Notebook: a 64-residue minibinder against a lipocalin-like domain

The target is a lipocalin-like domain-containing protein from Winogradskyella. The site poses a mixed chemical problem. Aromatic and aliphatic residues (Phe51, Phe63, Tyr69, Trp93, Ile120, Phe127) invite nonpolar contact, but acids (Asp61, Glu67, Asp89, Glu123) and bases (Lys73, Lys84, Arg142) sit among them. A binder has to cover the first group without leaving the second unanswered. Structures and changes in binding alike are a model's predictions; nothing here was measured.

Target: MRTSIYTLLLLLLFTSCKNENVENSKSVNESKPSEQSTETPLEGNWEMIGFYNYKDNKVIDSFRTNEGYRQVKMFNKNKVMWSKLVPTDSIEWFGYGSYTATDSTLTEQMQYGSSVMNQIIAEQKEFNYKLVVTKNTFSQIRTDDEGNAVYSENYRRIN

Starting binder: MKKKKIKVDHIDAMGKLQKNVILIIEGNRVEAYIKDEVYKLKLPKDDPTVDEINRKLRALTSPG

A model of the two together, with the target as the first chain:
């Protein structure tokens, strides 16, 4: 009697465990792979907090942007834009385009921007970076043809 | 404070050589002219070296 009840309860528990796993969004967590596959780690708004120069893959100096310059970069699902706050009478810098990203790469197709940026885009539309990203920081690293780091823009998430 | 005007070469953020860049240096303030475009820099100390100026100028001219 006890063993038969336990066996029946185990079957109900299996159904309940399956339901709990399903309820626990085991199916929900797994049934949301499209949400994970469509989101990028870069979505949101970011402010540059530093610019690093490299030699032999080591940082040789760095600059903050808080001396009259600021740079904000914004990503949605597939679009990117950035703009620099520049001193009075300095040349404007801003750009807009499309992007894709993996956990370790950022590729941008710049479409238009400020006058200087449009001149650059006329010669080169695609910008490829190594990407280092966490929840609240990212670095985009320009490399040379041999894959050595040249400089990075380093950002903190605003929201 | 005495203004200093010099002409230098600059390797920009894309690795392109910009020739005949004019630097106007006054204390820790620098105006850089690349073609007809002006960039205003403030360095940490007075009388910055050309190398220090060029490295900061790269940060201002990088495509975001």
């Amino acid at each position: 009697m006890r063993t038969s009840i336990y066996t029946l309860l185990l079957l109900l528990l299996f159904t309940s465990c399956k339901n709990e796993n399903v309820e626990n969004s085991k199916s929900v967590n797994e049934s949301k792979p499209s949400e994970q596959s469509t989101e990028t780690p870069l979505e949101g708004n970011w402010e540059m907090i530093g610019f690093y120069n490299y030699k032999d893959n080591k940082v040789i100096d760095s600059f903050r942007t808080n001396e009259g310059y600021r740079q904000v970069k914004m990503f949605n699902k597939n679009k990117v834009m950035w703009s620099k706050l520049v001193p009075t009478d300095s040349i404007e810098w801003f750009g807009y385009g499309s992007y894709t990203a993996t956990d370790s790469t950022l590729t941008e197709q710049m479409q238009y921007g400020s006058s200087v940026m449009n001149q650059i885009i006329a010669e080169q539309k695609e910008f490829n970076y190594k990407l280092v990203v966490t929840k609240n920081t990212f670095s985009q690293i320009r490399t040379d043809d041999e894959g050595n780091a040249v400089y990075s823009e380093n950002y903190r998430r605003i929201n | 404070m005495k203004k200093k005007k010099i002409k230098v070469d600059h390797i920009d953020a894309m690795g392109k050589l910009q020739k005949n860049v004019i630097l106007i240096i006054e204390g820790n303030r620098v105006e850089a002219y690349i073609k007809d475009e002006v960039y205003k820099l403030k360095l940490p100390k007075d009388d910055p070296t050309v190398d220090e100026i060029n490295r900061k100028l790269r940060a201002l001219t990088s495509p975001g």

In the starting model, the binder's helix (residues 55 to 61) lay over the target's Phe51, Phe63 and Tyr69. Its strand 6 (37 to 40) ran beside Ile91, and its C-terminal loop (62 to 64) reached Lys73, Lys84 and Gln140. Each round below was tried on the incumbent, the best design so far.

Round 1. Gly15Met + Tyr39Leu. Binder Gly15, in a loop, made only slight contact with the target's Arg142. Tyr39, on strand 6, lay against target Ile91 and Trp93 and hydrogen-bonded to Trp93. The double mutant was less likely to bind, by the model, and the start remained the incumbent. Met15 reached target Ile120 and Phe127, but Leu39 kept only a light touch on Ile91. Leucine has neither ring nor hydroxyl, which may be part of the cost, though the pair was not separated.

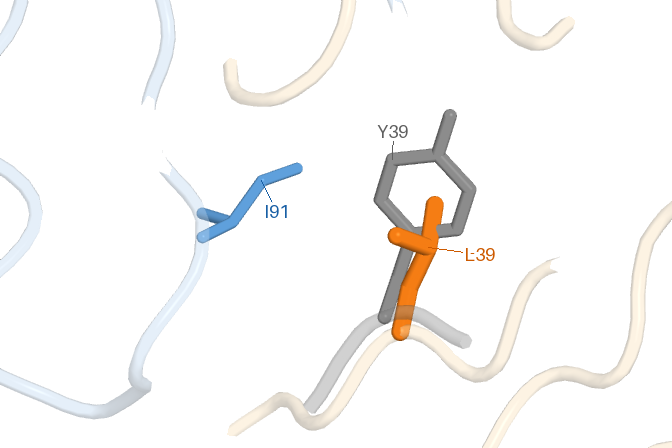
Tyr39Leu, with the old binder laid onto the new pose: old side chain gray, new one orange, target Ile91 blue. Here and below, any dashes link polar atoms that lie close in one sampled model; some don't hold up in repeat predictions, and the text doesn't count them.

Round 2. Leu60Gln. Leu60, on the binder's helix, rested against target Tyr69. This single mutation was superior by the score, so Gln60 joined the incumbent. Gln60 hydrogen-bonded to the target's Tyr69 and Asp89, touched Val86, and its backbone bonded to Lys84. The likely reason is that a polar amide suits these polar neighbors better than an aliphatic chain does.

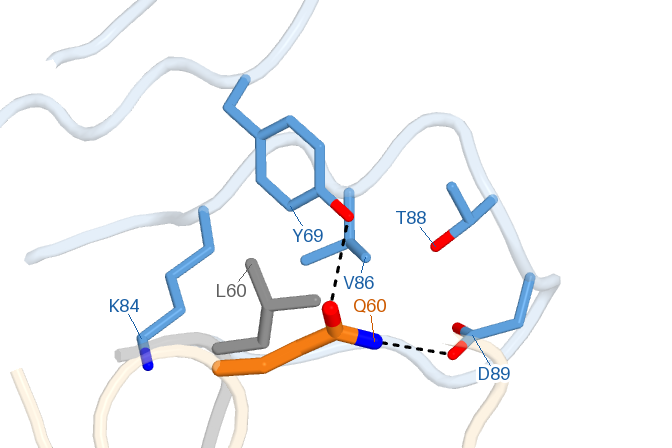
Leu60Gln beside target Tyr69, Lys84, Val86, Thr88 and Asp89.

Round 3. Asp12Glu + Ala59Leu + Gln60Lys + Thr61Ile. Asp12 had no steady target contact. Ala59 lay on target Phe51 and Phe63, Gln60 held the bonds just described, and Thr61 sat against Trp93. By the model, the quadruple mutant was far less likely to bind, and it was dropped. Yet Glu12 formed a salt bridge with target Arg142, Leu59 added Tyr69, and Lys60 paired with Asp89; only Ile61 clearly lost ground, at Trp93. These contacts do not explain so large a drop.

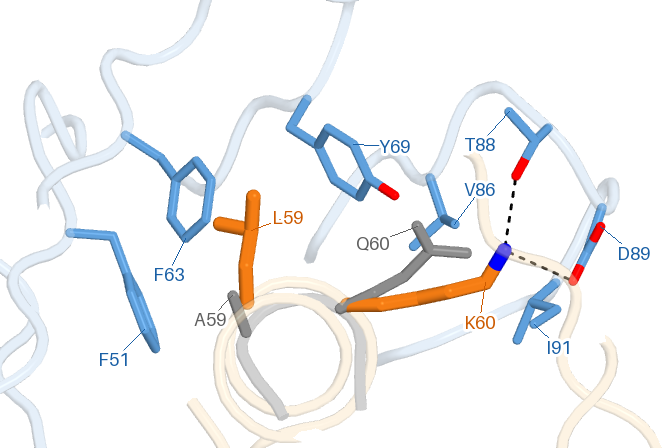
Gln60Lys and Ala59Leu near target Phe51, Phe63, Tyr69, Val86, Thr88, Asp89 and Ile91.

Round 4. Lys40Arg + Pro63Ala. Lys40, on strand 6, met target Thr88 and Asp89 through backbone hydrogen bonds and side-chain contact. Pro63, in the C-terminal loop, touched Met117, Ile120 and Phe127. The score put the pair level with the incumbent, which stayed. Arg40 repeated the lysine's contacts, while the smaller Ala63 let go of Ile120, apparently at little cost.

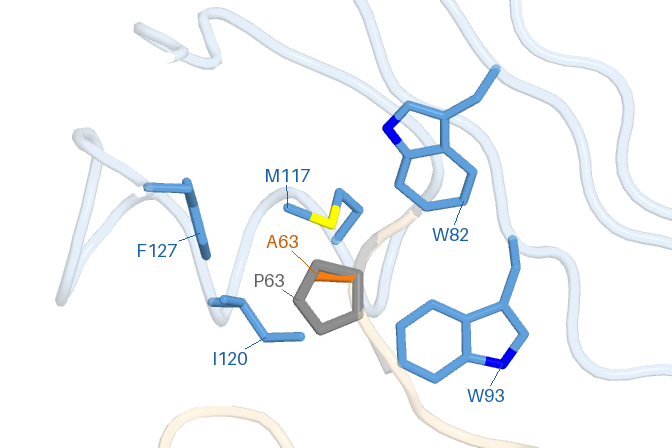
Pro63Ala near target Trp82, Trp93, Met117, Ile120 and Phe127.

Round 5. Lys40Arg, now alone, starting from the same contacts with target Thr88 and Asp89. It was neither more nor less likely to bind, by the model, and was not carried forward. Arg40 kept both backbone bonds and its place against Asp89. Both side chains are positively charged, which probably makes them interchangeable here.

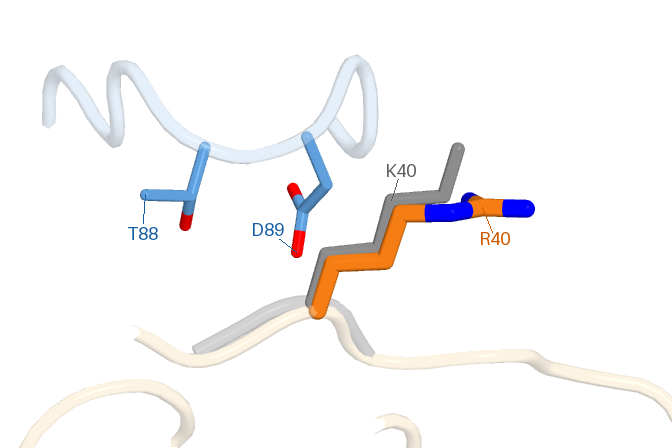
Lys40Arg beside target Thr88 and Asp89.

Round 6. Ala59Phe. Ala59 lay on target Phe51 and Phe63, with its backbone bonded to Lys84. By the score the mutant was on a par with the incumbent, which stood. Phe59 kept all of this and added Tyr69. The ring evidently fits, but the extra nonpolar contact brought no predicted gain.

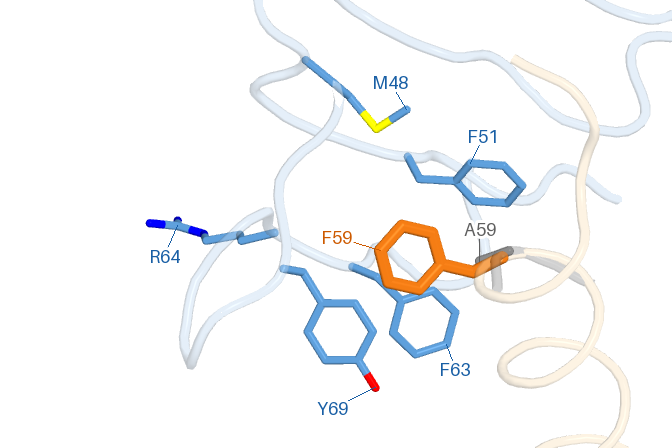
Ala59Phe near target Met48, Phe51, Phe63, Arg64 and Tyr69.

Round 7. Tyr39Leu + Ala59Ile. Tyr39 was resting on target Ile91, and Ala59 on Phe51 and Phe63. Inferior by the score, the pair was discarded. Leu39 still touched Ile91, and Ile59 added Tyr69 to its old partners. The listed contacts do not account for the loss; the missing aromatic ring at 39 is one possibility.

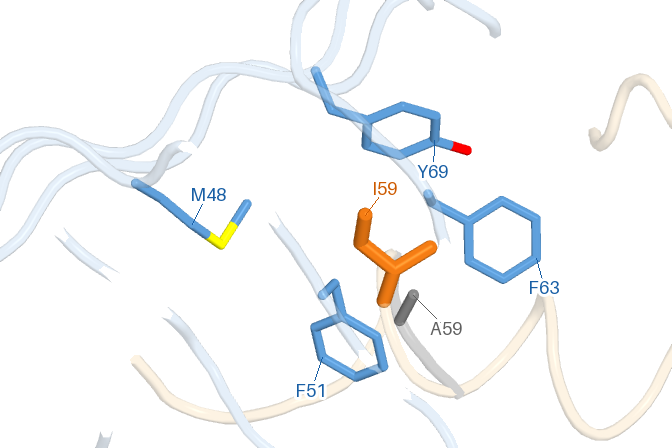
Ala59Ile near target Met48, Phe51, Phe63 and Tyr69.

Round 8. Pro63Met. Pro63 touched target Met117, Ile120 and Phe127. The model found the mutant about as likely to bind as the incumbent, which was retained. Met63 exchanged Ile120 for Trp82 and kept the other two. One nonpolar side chain seems to have stood in for another.

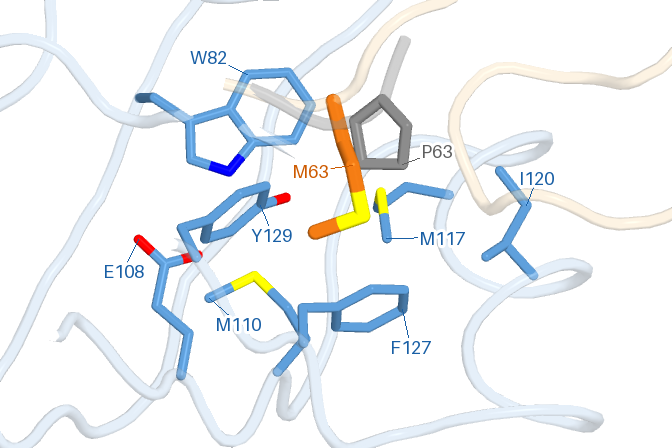
Pro63Met near target Trp82, Glu108, Met110, Met117, Ile120, Phe127 and Tyr129.

Round 9. Arg58Phe + Gly64Gln. Arg58, on the helix, lay against target Phe51 and Tyr151 and hydrogen-bonded to Asn53. Gly64, the last residue, bonded through its backbone to Lys73 and Gln140. The double mutant was far inferior by the score, and the incumbent held. The model could no longer place the binder reliably, so there are no new contacts to read. Phenylalanine cannot replace arginine's hydrogen bond, which may have contributed, but the two changes were not separated.

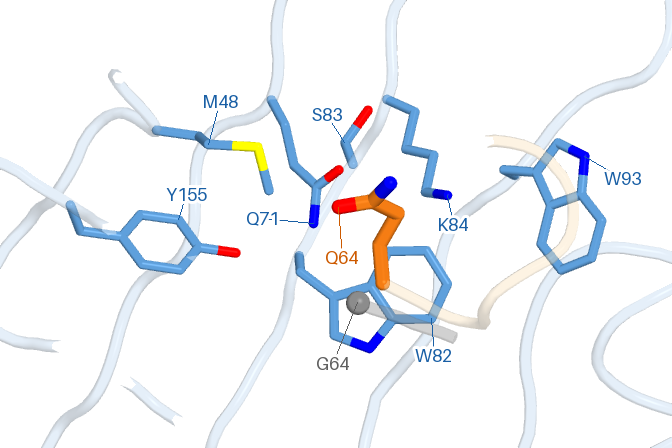
Gly64Gln, with the variant laid onto the earlier design's pose, near target Met48, Gln71, Trp82, Ser83, Lys84, Trp93 and Tyr155.

Round 10. Met14Gln + Tyr39Phe + Lys56Gln + Ala59Met. Met14 touched target Ile120, and its backbone bonded to Arg142; Tyr39 lay on Ile91, Lys56 on Phe63 and Tyr69, and Ala59 on Phe51 and Phe63. The set was less likely to bind, by the model, and went no further. Gln14 and Phe39 kept their predecessors' contacts, Gln56 hydrogen-bonded to Tyr69, and Met59 gained Tyr69. Elsewhere Gln60 lost its bond to Asp89, a plausible part of the cost.

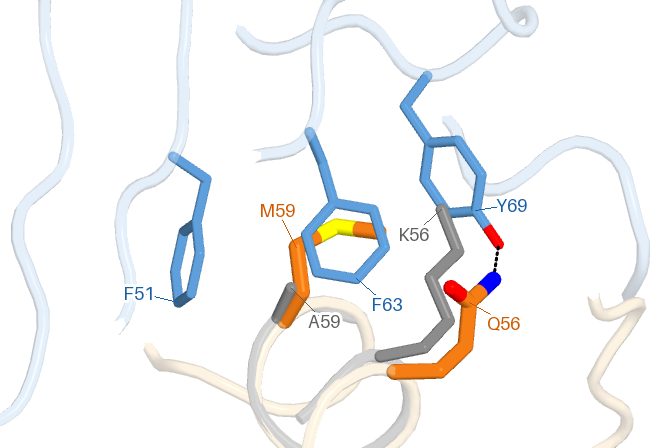
Ala59Met and Lys56Gln near target Phe51, Phe63 and Tyr69.

Round 11. Gln60Val + Gly64Asp. Gln60 hydrogen-bonded to target Tyr69 and Asp89, and Gly64's backbone to Lys73 and Gln140. By the score this pair was inferior, so both residues stayed as they were. Val60 kept only Tyr69. Asp64 gained a salt bridge with Lys73 but came close to Glu108, which is also negative. Valine's inability to hydrogen-bond probably hurt, though the aspartate's share is unknown.

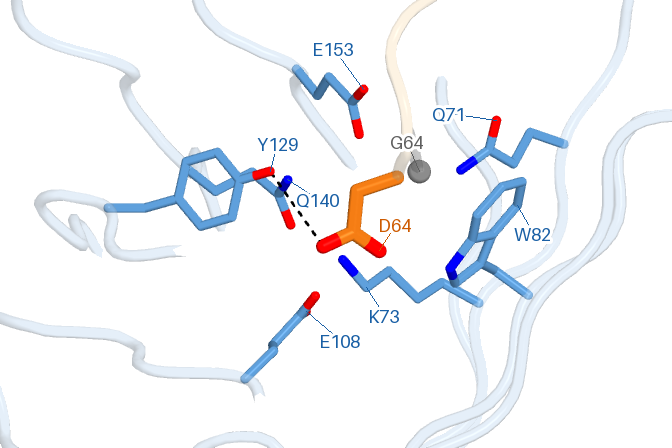
Gly64Asp near target Gln71, Lys73, Trp82, Glu108, Tyr129, Gln140 and Glu153.

Round 12. Gln18Val + Lys56Arg. Gln18, on strand 3, had no steady target contact; Lys56 lay on target Phe63 and Tyr69. The pair was less likely to bind, by the model, and the incumbent remained. Val18 was equally idle, and Arg56 matched the lysine. The visible losses were elsewhere, where Lys40 and Gln60 each gave up a hydrogen bond to Asp89. Why these mutations would cause that is not clear.

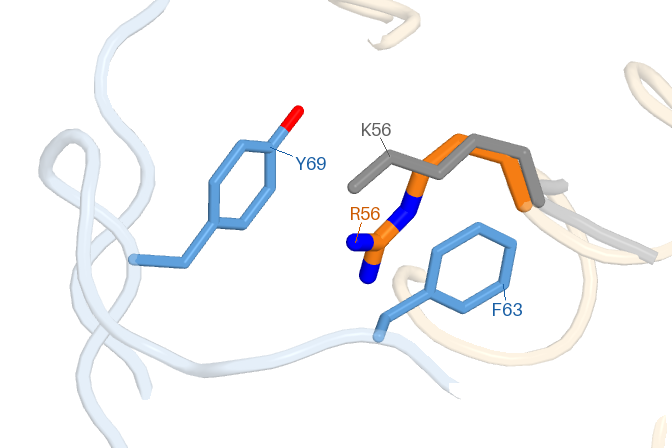
Lys56Arg beside target Phe63 and Tyr69.

Round 13. Lys16Arg. Lys16, on strand 3, formed a salt bridge with target Glu123. The score showed no real difference, and lysine stayed. Arg16 made the same salt bridge, as expected when one positive charge replaces another.

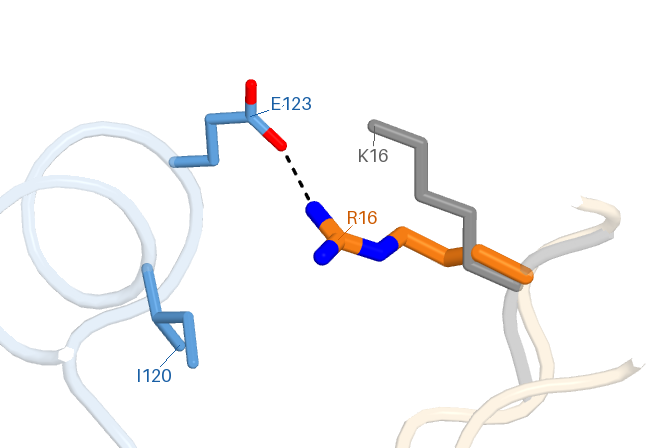
Lys16Arg near target Ile120 and Glu123.

Round 14. Met14Trp + Arg29Thr + Arg55Met + Pro63Trp. Met14 touched target Ile120, Arg29 grazed Thr88, and Pro63 met Met117, Ile120 and Phe127. Arg55, on the helix, held a salt bridge with Asp61 and lay against Asn53, Ile60 and Phe63. The set was far inferior by the score and was abandoned. Trp14 moved to Phe127, Tyr129 and Arg142, and Trp63 spread onto Trp82 and Trp93, but Met55 kept only Asn53 and Ile60. An uncharged methionine leaves Asp61 without its partner, a likely part of the loss.

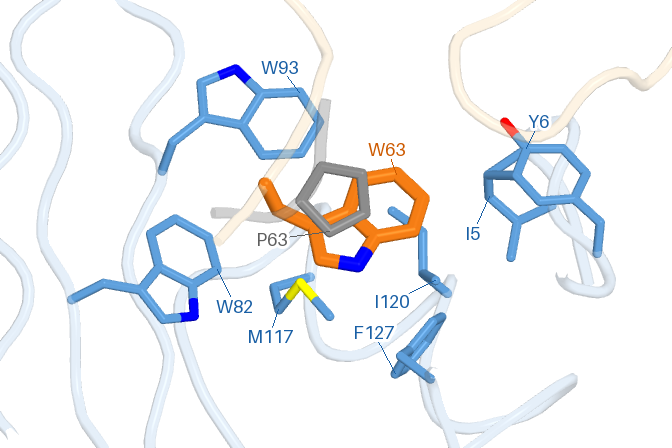
Pro63Trp near target Ile5, Tyr6, Trp82, Trp93, Met117, Ile120 and Phe127.

Round 15. Glu37Trp + Lys40Arg + Asn54Glu + Ala59Leu. Glu37, on strand 6, only brushed target Ile91, Val116 and Gln119. Lys40 held Thr88 and Asp89, Asn54 had no steady contact, and Ala59 lay on Phe51 and Phe63. By the model, the quadruple mutant was more likely to bind, and all four mutations entered the incumbent. Trp37 settled against Ile91, Ser115, Val116 and Gln119 and hydrogen-bonded to Gln119; Leu59 added Tyr69, Arg40 changed little, and Glu54 touched nothing. The large aromatic side chain at 37 is the most visible gain, but the credit cannot be assigned.

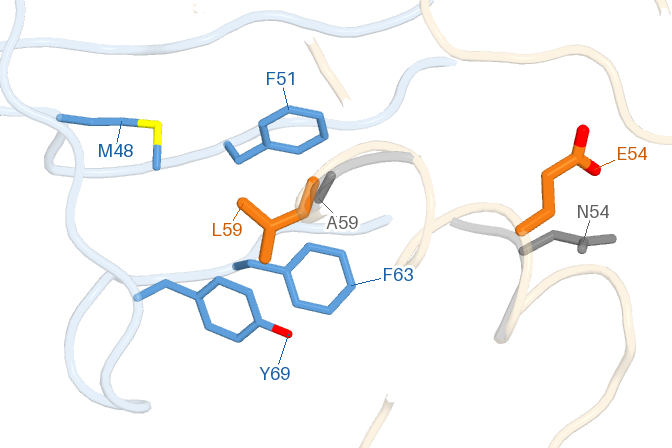
Ala59Leu and Asn54Glu near target Met48, Phe51, Phe63 and Tyr69.

Round 16. His10Asn + Lys16Arg. His10, in a loop, had no steady target contact; Lys16 paired with target Glu123 and touched Gln124. The pair was superior by the score, and both mutations were kept. Asn10 still touched nothing, and Arg16 held the Glu123 salt bridge. Asp12 now formed a salt bridge with Arg142, which may have helped, though what brought it about is unclear.

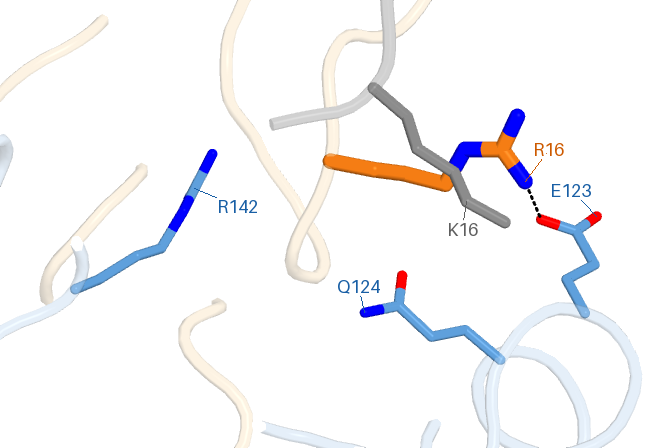
Lys16Arg near target Glu123, Gln124 and Arg142.

Round 17. Lys35Leu + Leu41Phe + Lys42Leu + Ser62Gln. Lys35, in a loop, formed a salt bridge with target Glu123, while Leu41 and Lys42 barely met Thr88. Ser62 hydrogen-bonded to Lys84 and Glu153 and lay on Tyr151. The set was far less likely to bind, by the model, and was rejected. Leu35, Phe41 and Leu42 had no steady contact, and Gln62 bonded to Tyr151 but no longer to Glu153. Leucine carries no charge to offer Glu123, one probable cost among several.

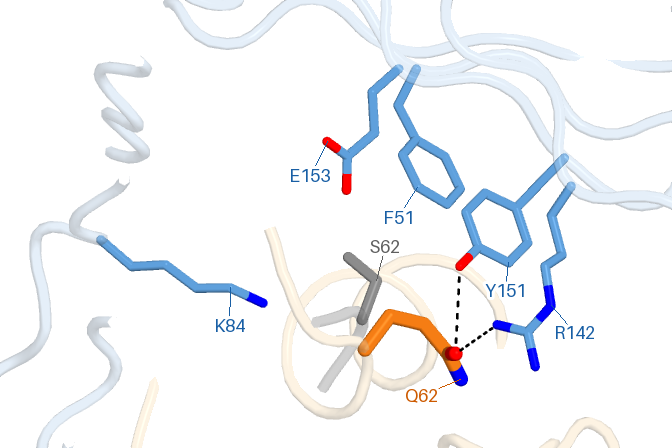
Ser62Gln near target Phe51, Lys84, Arg142, Tyr151 and Glu153.

Round 18. Lys35Gln + Leu41Asn. Lys35 again paired with target Glu123, and Leu41 grazed Thr88. Far inferior by the score, the pair left the incumbent in place. Neither new residue held a steady contact, and the whole binder shifted, losing the salt bridges from Asp12 to Arg142 and from Arg16 to Glu123. Neutral glutamine cannot form a salt bridge with Glu123, which may have loosened this edge.

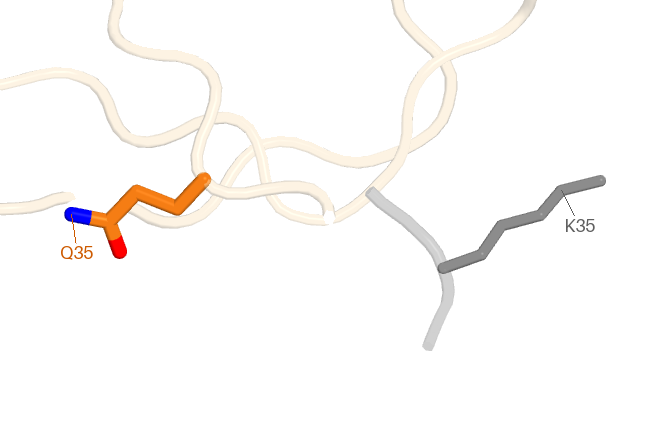
Lys35Gln, with the old binder laid onto the new pose; no target residue is close enough to be drawn.

The best design overall was therefore the incumbent from round 16. It carries His10Asn, Lys16Arg, Glu37Trp, Lys40Arg, Asn54Glu, Ala59Leu and Leu60Gln, and by the model it is far more likely to bind than the start.

Final binder: MKKKKIKVDNIDAMGRLQKNVILIIEGNRVEAYIKDWVYRLKLPKDDPTVDEIERKLRLQTSPG

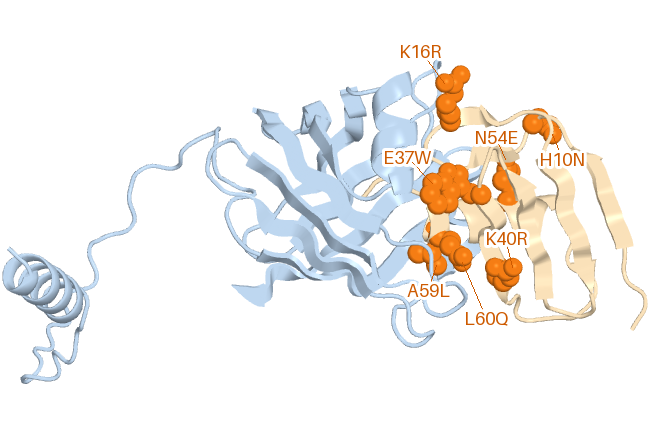
The whole final complex, target pale blue and binder pale orange, with the side chains that differ from the start as orange spheres.

What this target wants from a binder, as far as the predictions go, is nonpolar cover edged with matched charges. The clearest lesson is at position 60, where glutamine alone improved on leucine by bonding to the target's Tyr69 and Asp89; lysine and valine there appeared only in losing sets. Position 59, over Phe51 and Phe63, accepts larger nonpolar side chains, but phenylalanine alone gained nothing, and leucine appeared in both a losing and a winning set. At 37, the predictions favor a large aromatic that reaches Ile91 and Val116, with the caveat that tryptophan arrived in company.

Positive charge suits positions 16 and 35, facing Glu123, and 55, facing Asp61. Arginine and lysine were equivalent at 16 when tested alone, as they were at 40 beside Asp89. Neutral replacements at 35 and 55 occurred only in sets that fared far worse, so avoiding them is prudent rather than proven. The same caution favors keeping Tyr39, Arg58, Ser62 and Gly64. Position 63 is more forgiving: methionine matched proline, and alanine did no harm alongside Lys40Arg, though tryptophan belonged to a set that failed badly. Above all, added contact did not reliably bring a better prediction.